# Mutating a minibinder against an RNA-binding S4 domain-containing protein

The target was an RNA-binding S4 domain-containing protein from Bacteroidota.

Target sequence: MAENVRVDKWLWAVRIYKTRSQATDACRKGHISIGDLPVKPSRIVHAGETVKVRKDQVVRSFKVVKLAEKRMSAKFVLDFLEDVTPPEEREIIEMQKNMRWITREKGTGRPTKKDRRDLDEFFDF

Starting binder: QSMIERILPRFMNIVLKKMDEDPNYVKYLVGISEKEVDKVVDEYVNFLKPYIAKHLSSKEEQEALAAKQKREFKKELKKLVKKVRKRAAQ

Nothing here was measured: every structure and outcome is a prediction.

## Step 1: Isoleucine 14 to threonine, glutamate 21 to aspartate

In the binder's first helix, Ile14 lay against target Gln96, Met99 and Arg100, while Glu21 touched target Thr112 near the like-charged Asp115. With both mutations, predicted affinity held about steady, so the starting design remained the reference.

Thr14 only grazed the target, and Asp21 lost Thr112 while staying near Asp115. The lost packing apparently mattered little.

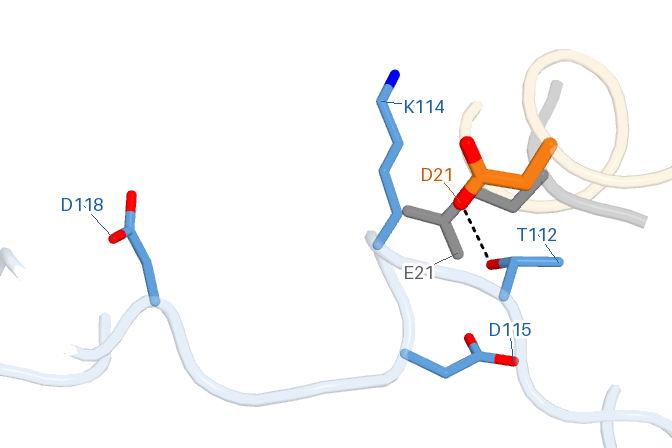
Glutamate 21 to aspartate near target Thr112 and Asp115, with the old side chain gray, the new one orange and target residues blue. Throughout, dashed lines are the polar contacts of just the one model drawn; some don't hold up in repeat predictions, and the text doesn't count them.

## Step 2: Tyrosine 25 to phenylalanine, histidine 55 to tyrosine

Binder Tyr25, in the second helix, rested on target Thr103, Lys106 and Gly107; His55, in the third, hydrogen-bonded to target Glu91. The pair's predicted effect on binding was detrimental.

The variant could not be placed reliably on the target, and neither mutation could be singled out.

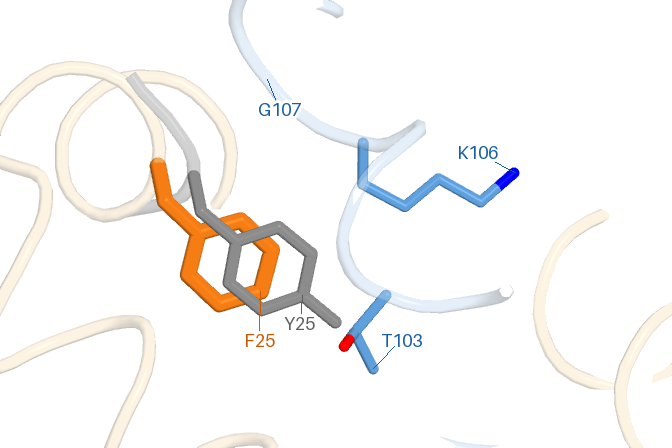
Tyrosine 25 to phenylalanine, with target Thr103, Lys106 and Gly107.

## Step 3: Arginine 6 to tyrosine, tyrosine 28 to aspartate

Arg6, in the binder's first helix, formed a salt bridge with target Glu89 and touched Ile92. Second-helix Tyr28 leaned on target Lys106. Computed binding showed a loss relative to the reference.

No dependable arrangement emerged. Removing a positive charge beside an acidic stretch of the target may have contributed.

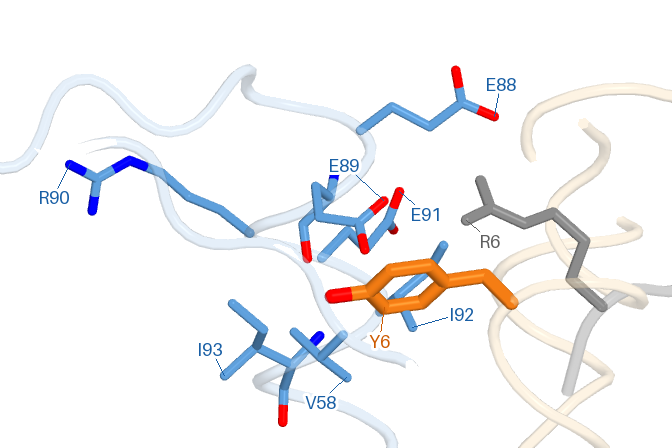
Arginine 6 to tyrosine, overlaid on the earlier design's pose, near target Glu88, Glu89 and Ile92.

## Step 4: Lysine 18 to arginine, lysine 54 to histidine

The binder's first-helix Lys18 touched target Thr103, and its third-helix Lys54 formed a salt bridge with target Glu91. When the binder carried both mutations, its predicted affinity fell.

Its placement was uncertain. Histidine, being mostly uncharged, would be a poor salt-bridge partner, but its effect was not isolated.

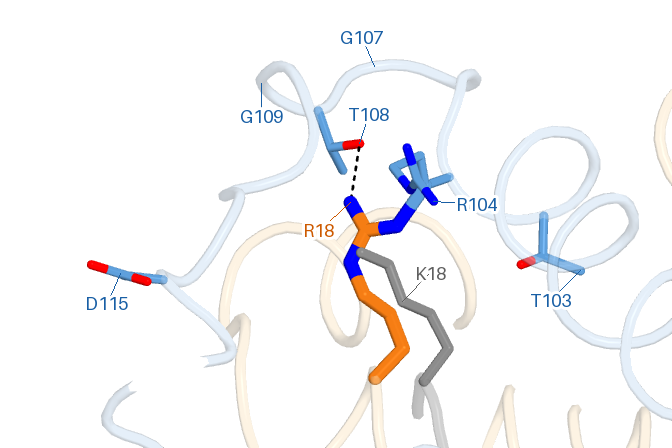
Lysine 18 to arginine, with target Thr103, Arg104 and Asp115.

## Step 5: Tyrosine 25 to threonine

This single mutation removed the binder ring that lay on target Thr103, Lys106 and Gly107. Its modelled effect on binding was unfavorable.

The new contacts could not be trusted. Threonine's short reach or its modest helix-forming tendency could have been responsible.

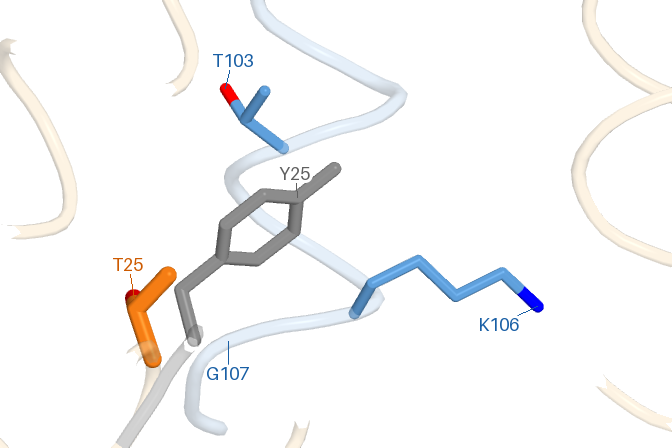
Tyrosine 25 to threonine, with target Thr103, Lys106 and Gly107.

## Step 6: Tyrosine 28 to serine, lysine 54 to methionine

Binder Tyr28 contacted target Lys106, and binder Lys54 paired with target Glu91. Predicted binding for the double mutant came out below the reference.

The complex was poorly defined. Serine offers little packing surface and methionine has no charge, so either could have cost an interaction.

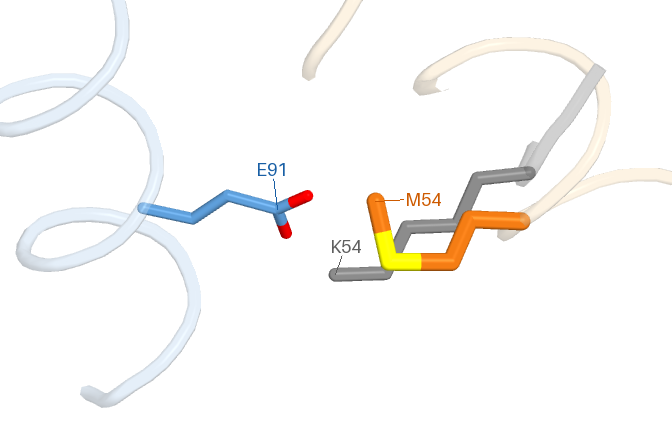
Lysine 54 to methionine, with target Glu91.

## Step 7: Lysine 18 to arginine

Binder Lys18, which rested against target Thr103, was now mutated alone. With arginine there, expected affinity dropped.

No clear binding mode appeared to explain why. The charge was unchanged, yet this mutation sufficed for a loss, so step 4 could not simply be blamed on position 54.

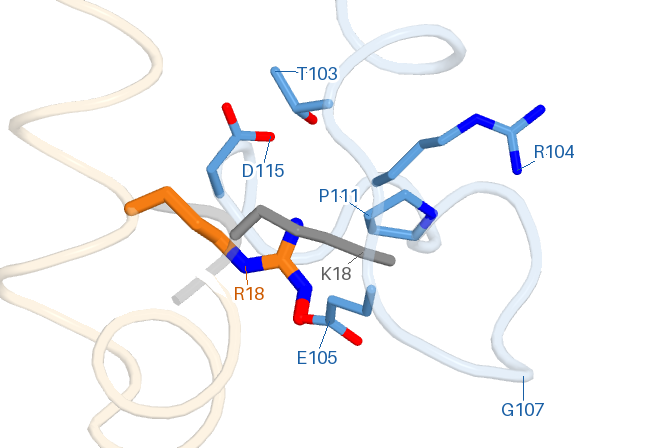
Lysine 18 to arginine, with target Thr103, Arg104 and Glu105.

## Step 8: Isoleucine 14 to alanine, histidine 55 to phenylalanine

Binder Ile14 touched target Gln96, Met99 and Arg100, and binder His55 hydrogen-bonded to target Glu91. Together the mutations were predicted to harm binding.

The geometry was unresolved. Phenylalanine cannot make that hydrogen bond and alanine fills less space, leaving both as plausible causes.

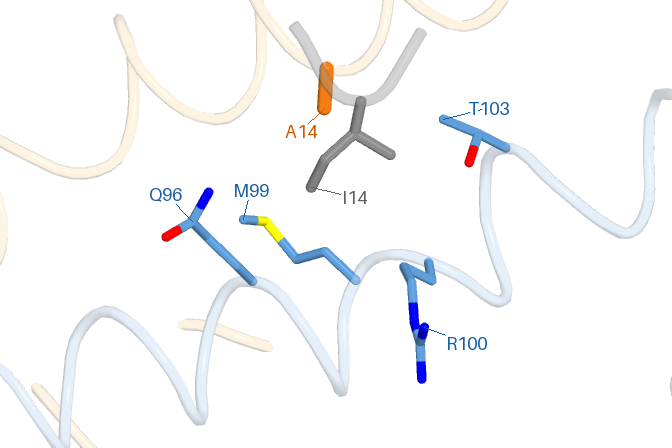
Isoleucine 14 to alanine, with target Gln96, Met99 and Arg100.

## Step 9: Arginine 10 to asparagine, asparagine 24 to tyrosine

The binder's first-helix Arg10 hydrogen-bonded to the backbone of target Gln57 and lay against Ile92 and Gln96. Second-helix Asn24 just brushed target Gly107 and Gly109. Computed binding showed a large gain, and this variant became the reference.

Asn10 only grazed target Ile92, as Tyr24 did target Arg110. The binder shifted, bringing its Met3 onto target Pro87 and its Ile7 onto target Glu88 and Glu91. The new side chains' own contacts did not explain the gain, which may have come from this repositioning.

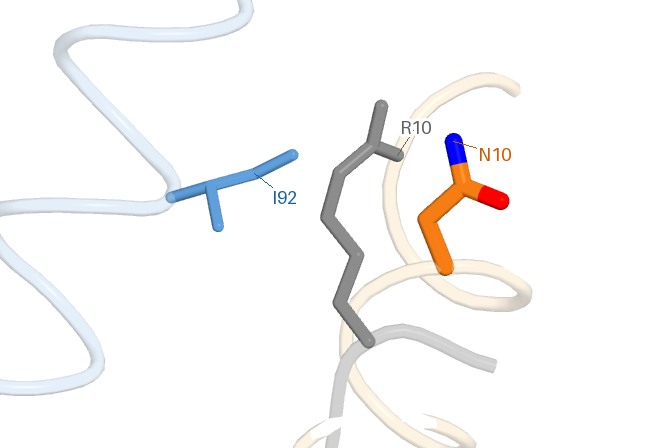
Arginine 10 to asparagine near target Ile92, with the old binder overlaid on the new pose.

## Step 10: Tyrosine 24 to aspartate

Binder Tyr24 made only glancing contact with target Arg110. With aspartate in its place, predicted affinity fell, so the tyrosine stayed.

Asp24 found no lasting partner. The binder moved again, its Met3 leaving target Pro87 and its Arg6 switching from target Glu88 back to Glu89. This suggested that Tyr24 indirectly favored the newer placement.

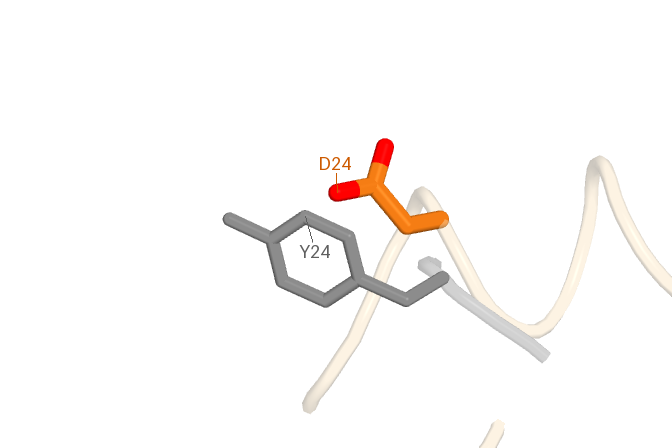
Tyrosine 24 to aspartate, with the old binder overlaid on the new pose and no target residue close enough to draw.

## Step 11: Histidine 55 to arginine

Binder His55 still hydrogen-bonded to Glu91 in the target's helix. The predicted effect of arginine on binding was severely detrimental.

No credible complex formed, even though a positive charge looks suited to glutamate. Arginine's length and shape may have fitted this site poorly.

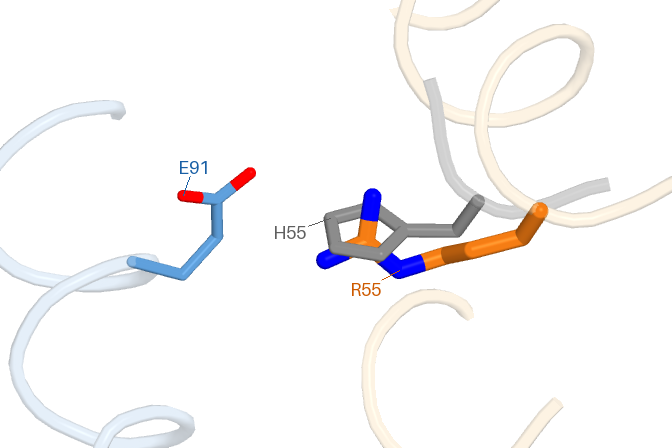
Histidine 55 to arginine, overlaid on the earlier design's pose, with target Glu91.

## Step 12: Histidine 55 to tyrosine

The same binder histidine, partner of target Glu91, became tyrosine. Modelled binding was on par with the reference, which was kept.

Tyr55 hydrogen-bonded to Glu91 and lay against it, so a ring bearing a hydrogen-bond donor seemed sufficient. That cast suspicion on Phe25 in step 2, although the reference had since changed.

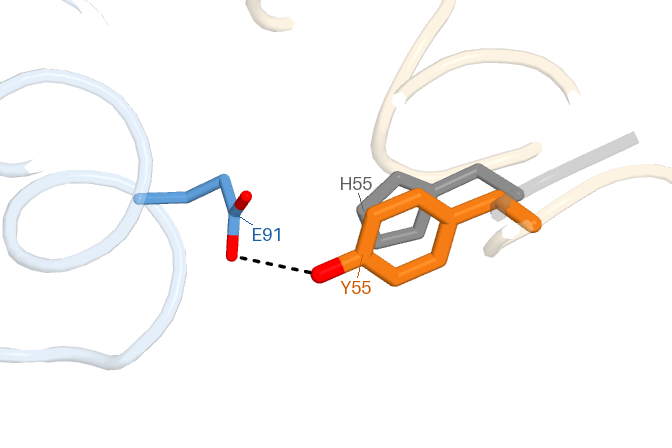
Histidine 55 to tyrosine, with target Glu91.

## Step 13: Lysine 18 to glutamate, histidine 55 to tyrosine

Binder Lys18 now lay against target Gln96, while binder His55 bonded to target Glu91. With both mutations, expected affinity stayed about level, and neither was carried forward.

Glu18 hydrogen-bonded to Gln96 and formed salt bridges with target Arg100 and Arg116; Tyr55 kept the Glu91 bond. Exposed salt bridges often barely repay the cost of shedding water, which may explain the tie.

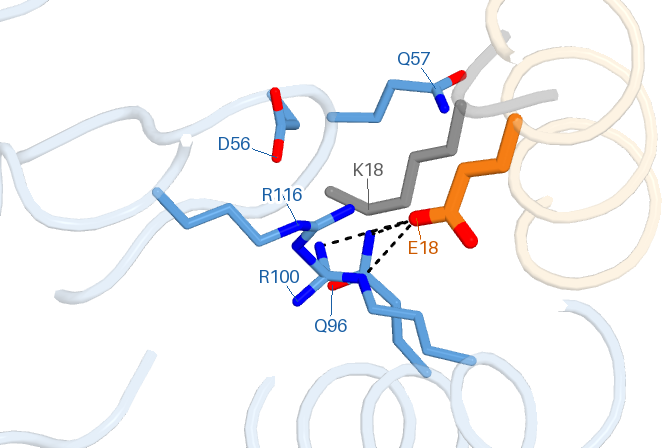
Lysine 18 to glutamate, with target Gln96, Arg100 and Arg116.

## Step 14: Phenylalanine 11 to alanine, tyrosine 25 to alanine

The binder's first-helix Phe11 covered target Met95, Gln96 and Met99, and its Tyr25 now touched target Trp101. The computed effect on binding was roughly neutral, leaving the reference unchanged.

Ala11 still reached Met95, and Ala25 skimmed target Lys106 and Gly107. The binder shifted, settling its Met3 and Arg6 on target Ile92, which perhaps compensated for the missing rings.

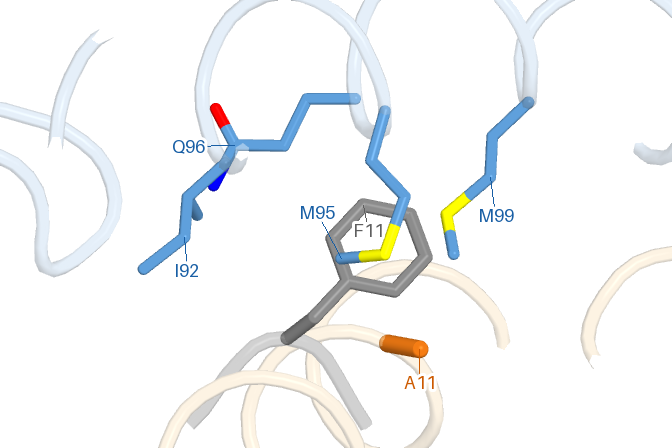
Phenylalanine 11 to alanine, with target Met95, Gln96 and Met99.

## Step 15: Phenylalanine 11 to glycine, tyrosine 51 to phenylalanine

Binder Phe11 shared target Met95 with third-helix Tyr51, which also hydrogen-bonded to target Asn98. Predicted binding showed a large loss against the reference.

In a shifted complex, Gly11 scarcely reached target Met99, and Phe51 kept Met95 but lost the Asn98 bond. Since alanine had been tolerated at position 11, the likelier causes were glycine's tendency to loosen helices, the missing hydroxyl, or both.

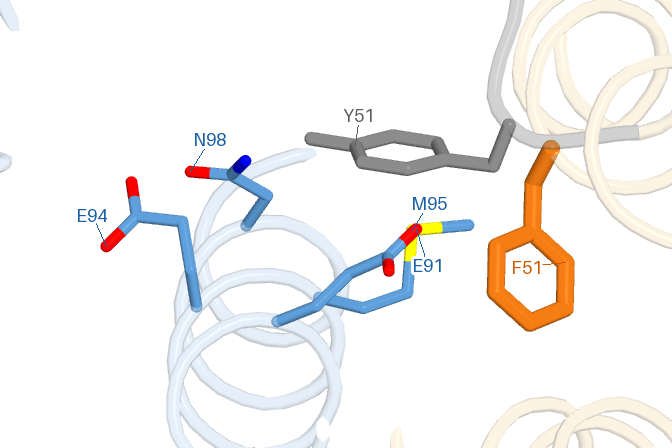
Tyrosine 51 to phenylalanine, with target Met95 and Asn98.

## Step 16: Asparagine 10 to arginine

Binder Asn10 made only slight contact with target Ile92. With the original arginine restored, predicted affinity rose, and this variant became the reference.

Arg10 hydrogen-bonded to the backbone of target Gln57, formed a salt bridge with Glu89 and lay along Ile92. Binder Lys18 also paired with target Asp56. Arginine's long, charged side chain probably spanned a gap that asparagine could not.

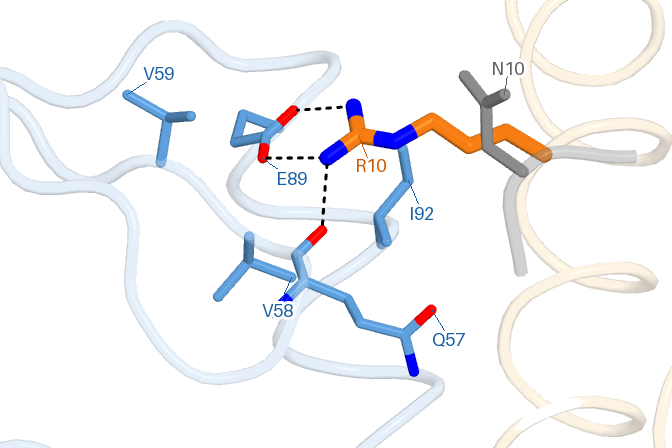
Asparagine 10 to arginine, with target Gln57, Glu89 and Ile92.

## Step 17: Lysine 18 to glutamate

Binder Lys18 formed a salt bridge with target Asp56 and touched Gln96. Reversing its charge had an essentially neutral predicted effect on binding, so lysine stayed.

Glu18 hydrogen-bonded to Gln96, and binder Ile4 gained contact with target Met95. The Asp56 bridge appeared dispensable.

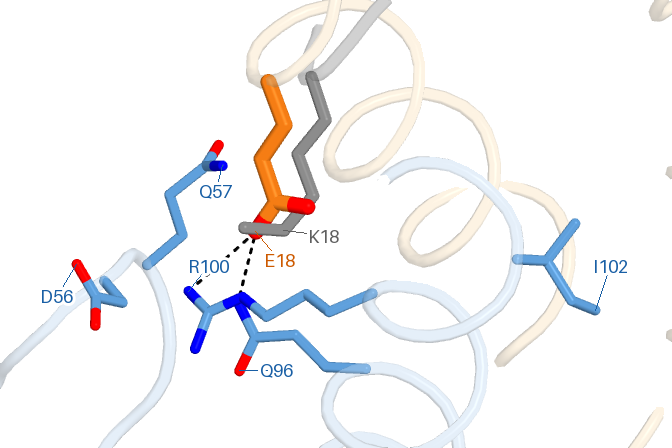
Lysine 18 to glutamate, with target Asp56, Gln96 and Arg100.

## The best design and what the target wants

The best design came from step 16: QSMIERILPRFMNIVLKKMDEDPYYVKYLVGISEKEVDKVVDEYVNFLKPYIAKHLSSKEEQEALAAKQKREFKKELKKLVKKVRKRAAQ

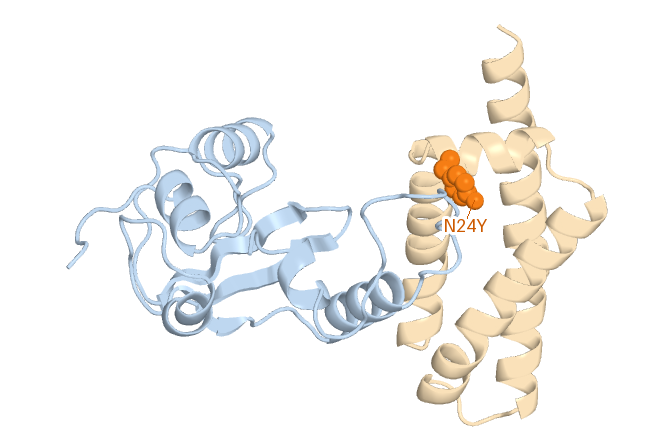
The whole final complex, with the target pale blue, the binder pale orange and the side chain differing from the start as orange spheres.

This design had a confidently modelled interface and far better predicted binding than the start, yet differed only by asparagine 24 to tyrosine. Tyr24 made no substantial target contact, so its benefit remained unexplained.

The predictions favored a binder whose first and third helices gripped the target's helix around Glu88 to Asn98. Hydrophobic binder residues Met3, Ile7, Phe11, Val15, Tyr44, Phe47 and Tyr51 covered target Pro87, Ile92, Met95 and Met99. Alongside them, the binder's positive Arg6, Arg10 and Lys54 met target Glu88, Glu89 and Glu91, respectively.

The clearest predicted preferences in the binder were tyrosine at 24, arginine at 10, and a hydrogen-bonding ring, histidine or tyrosine, at 55. The predictions argued against aspartate at 24, arginine at 55, and glycine at 11 combined with phenylalanine at 51, as well as threonine at 25 and arginine at 18 in the starting design. Extra salt bridges from position 18 brought no predicted gain.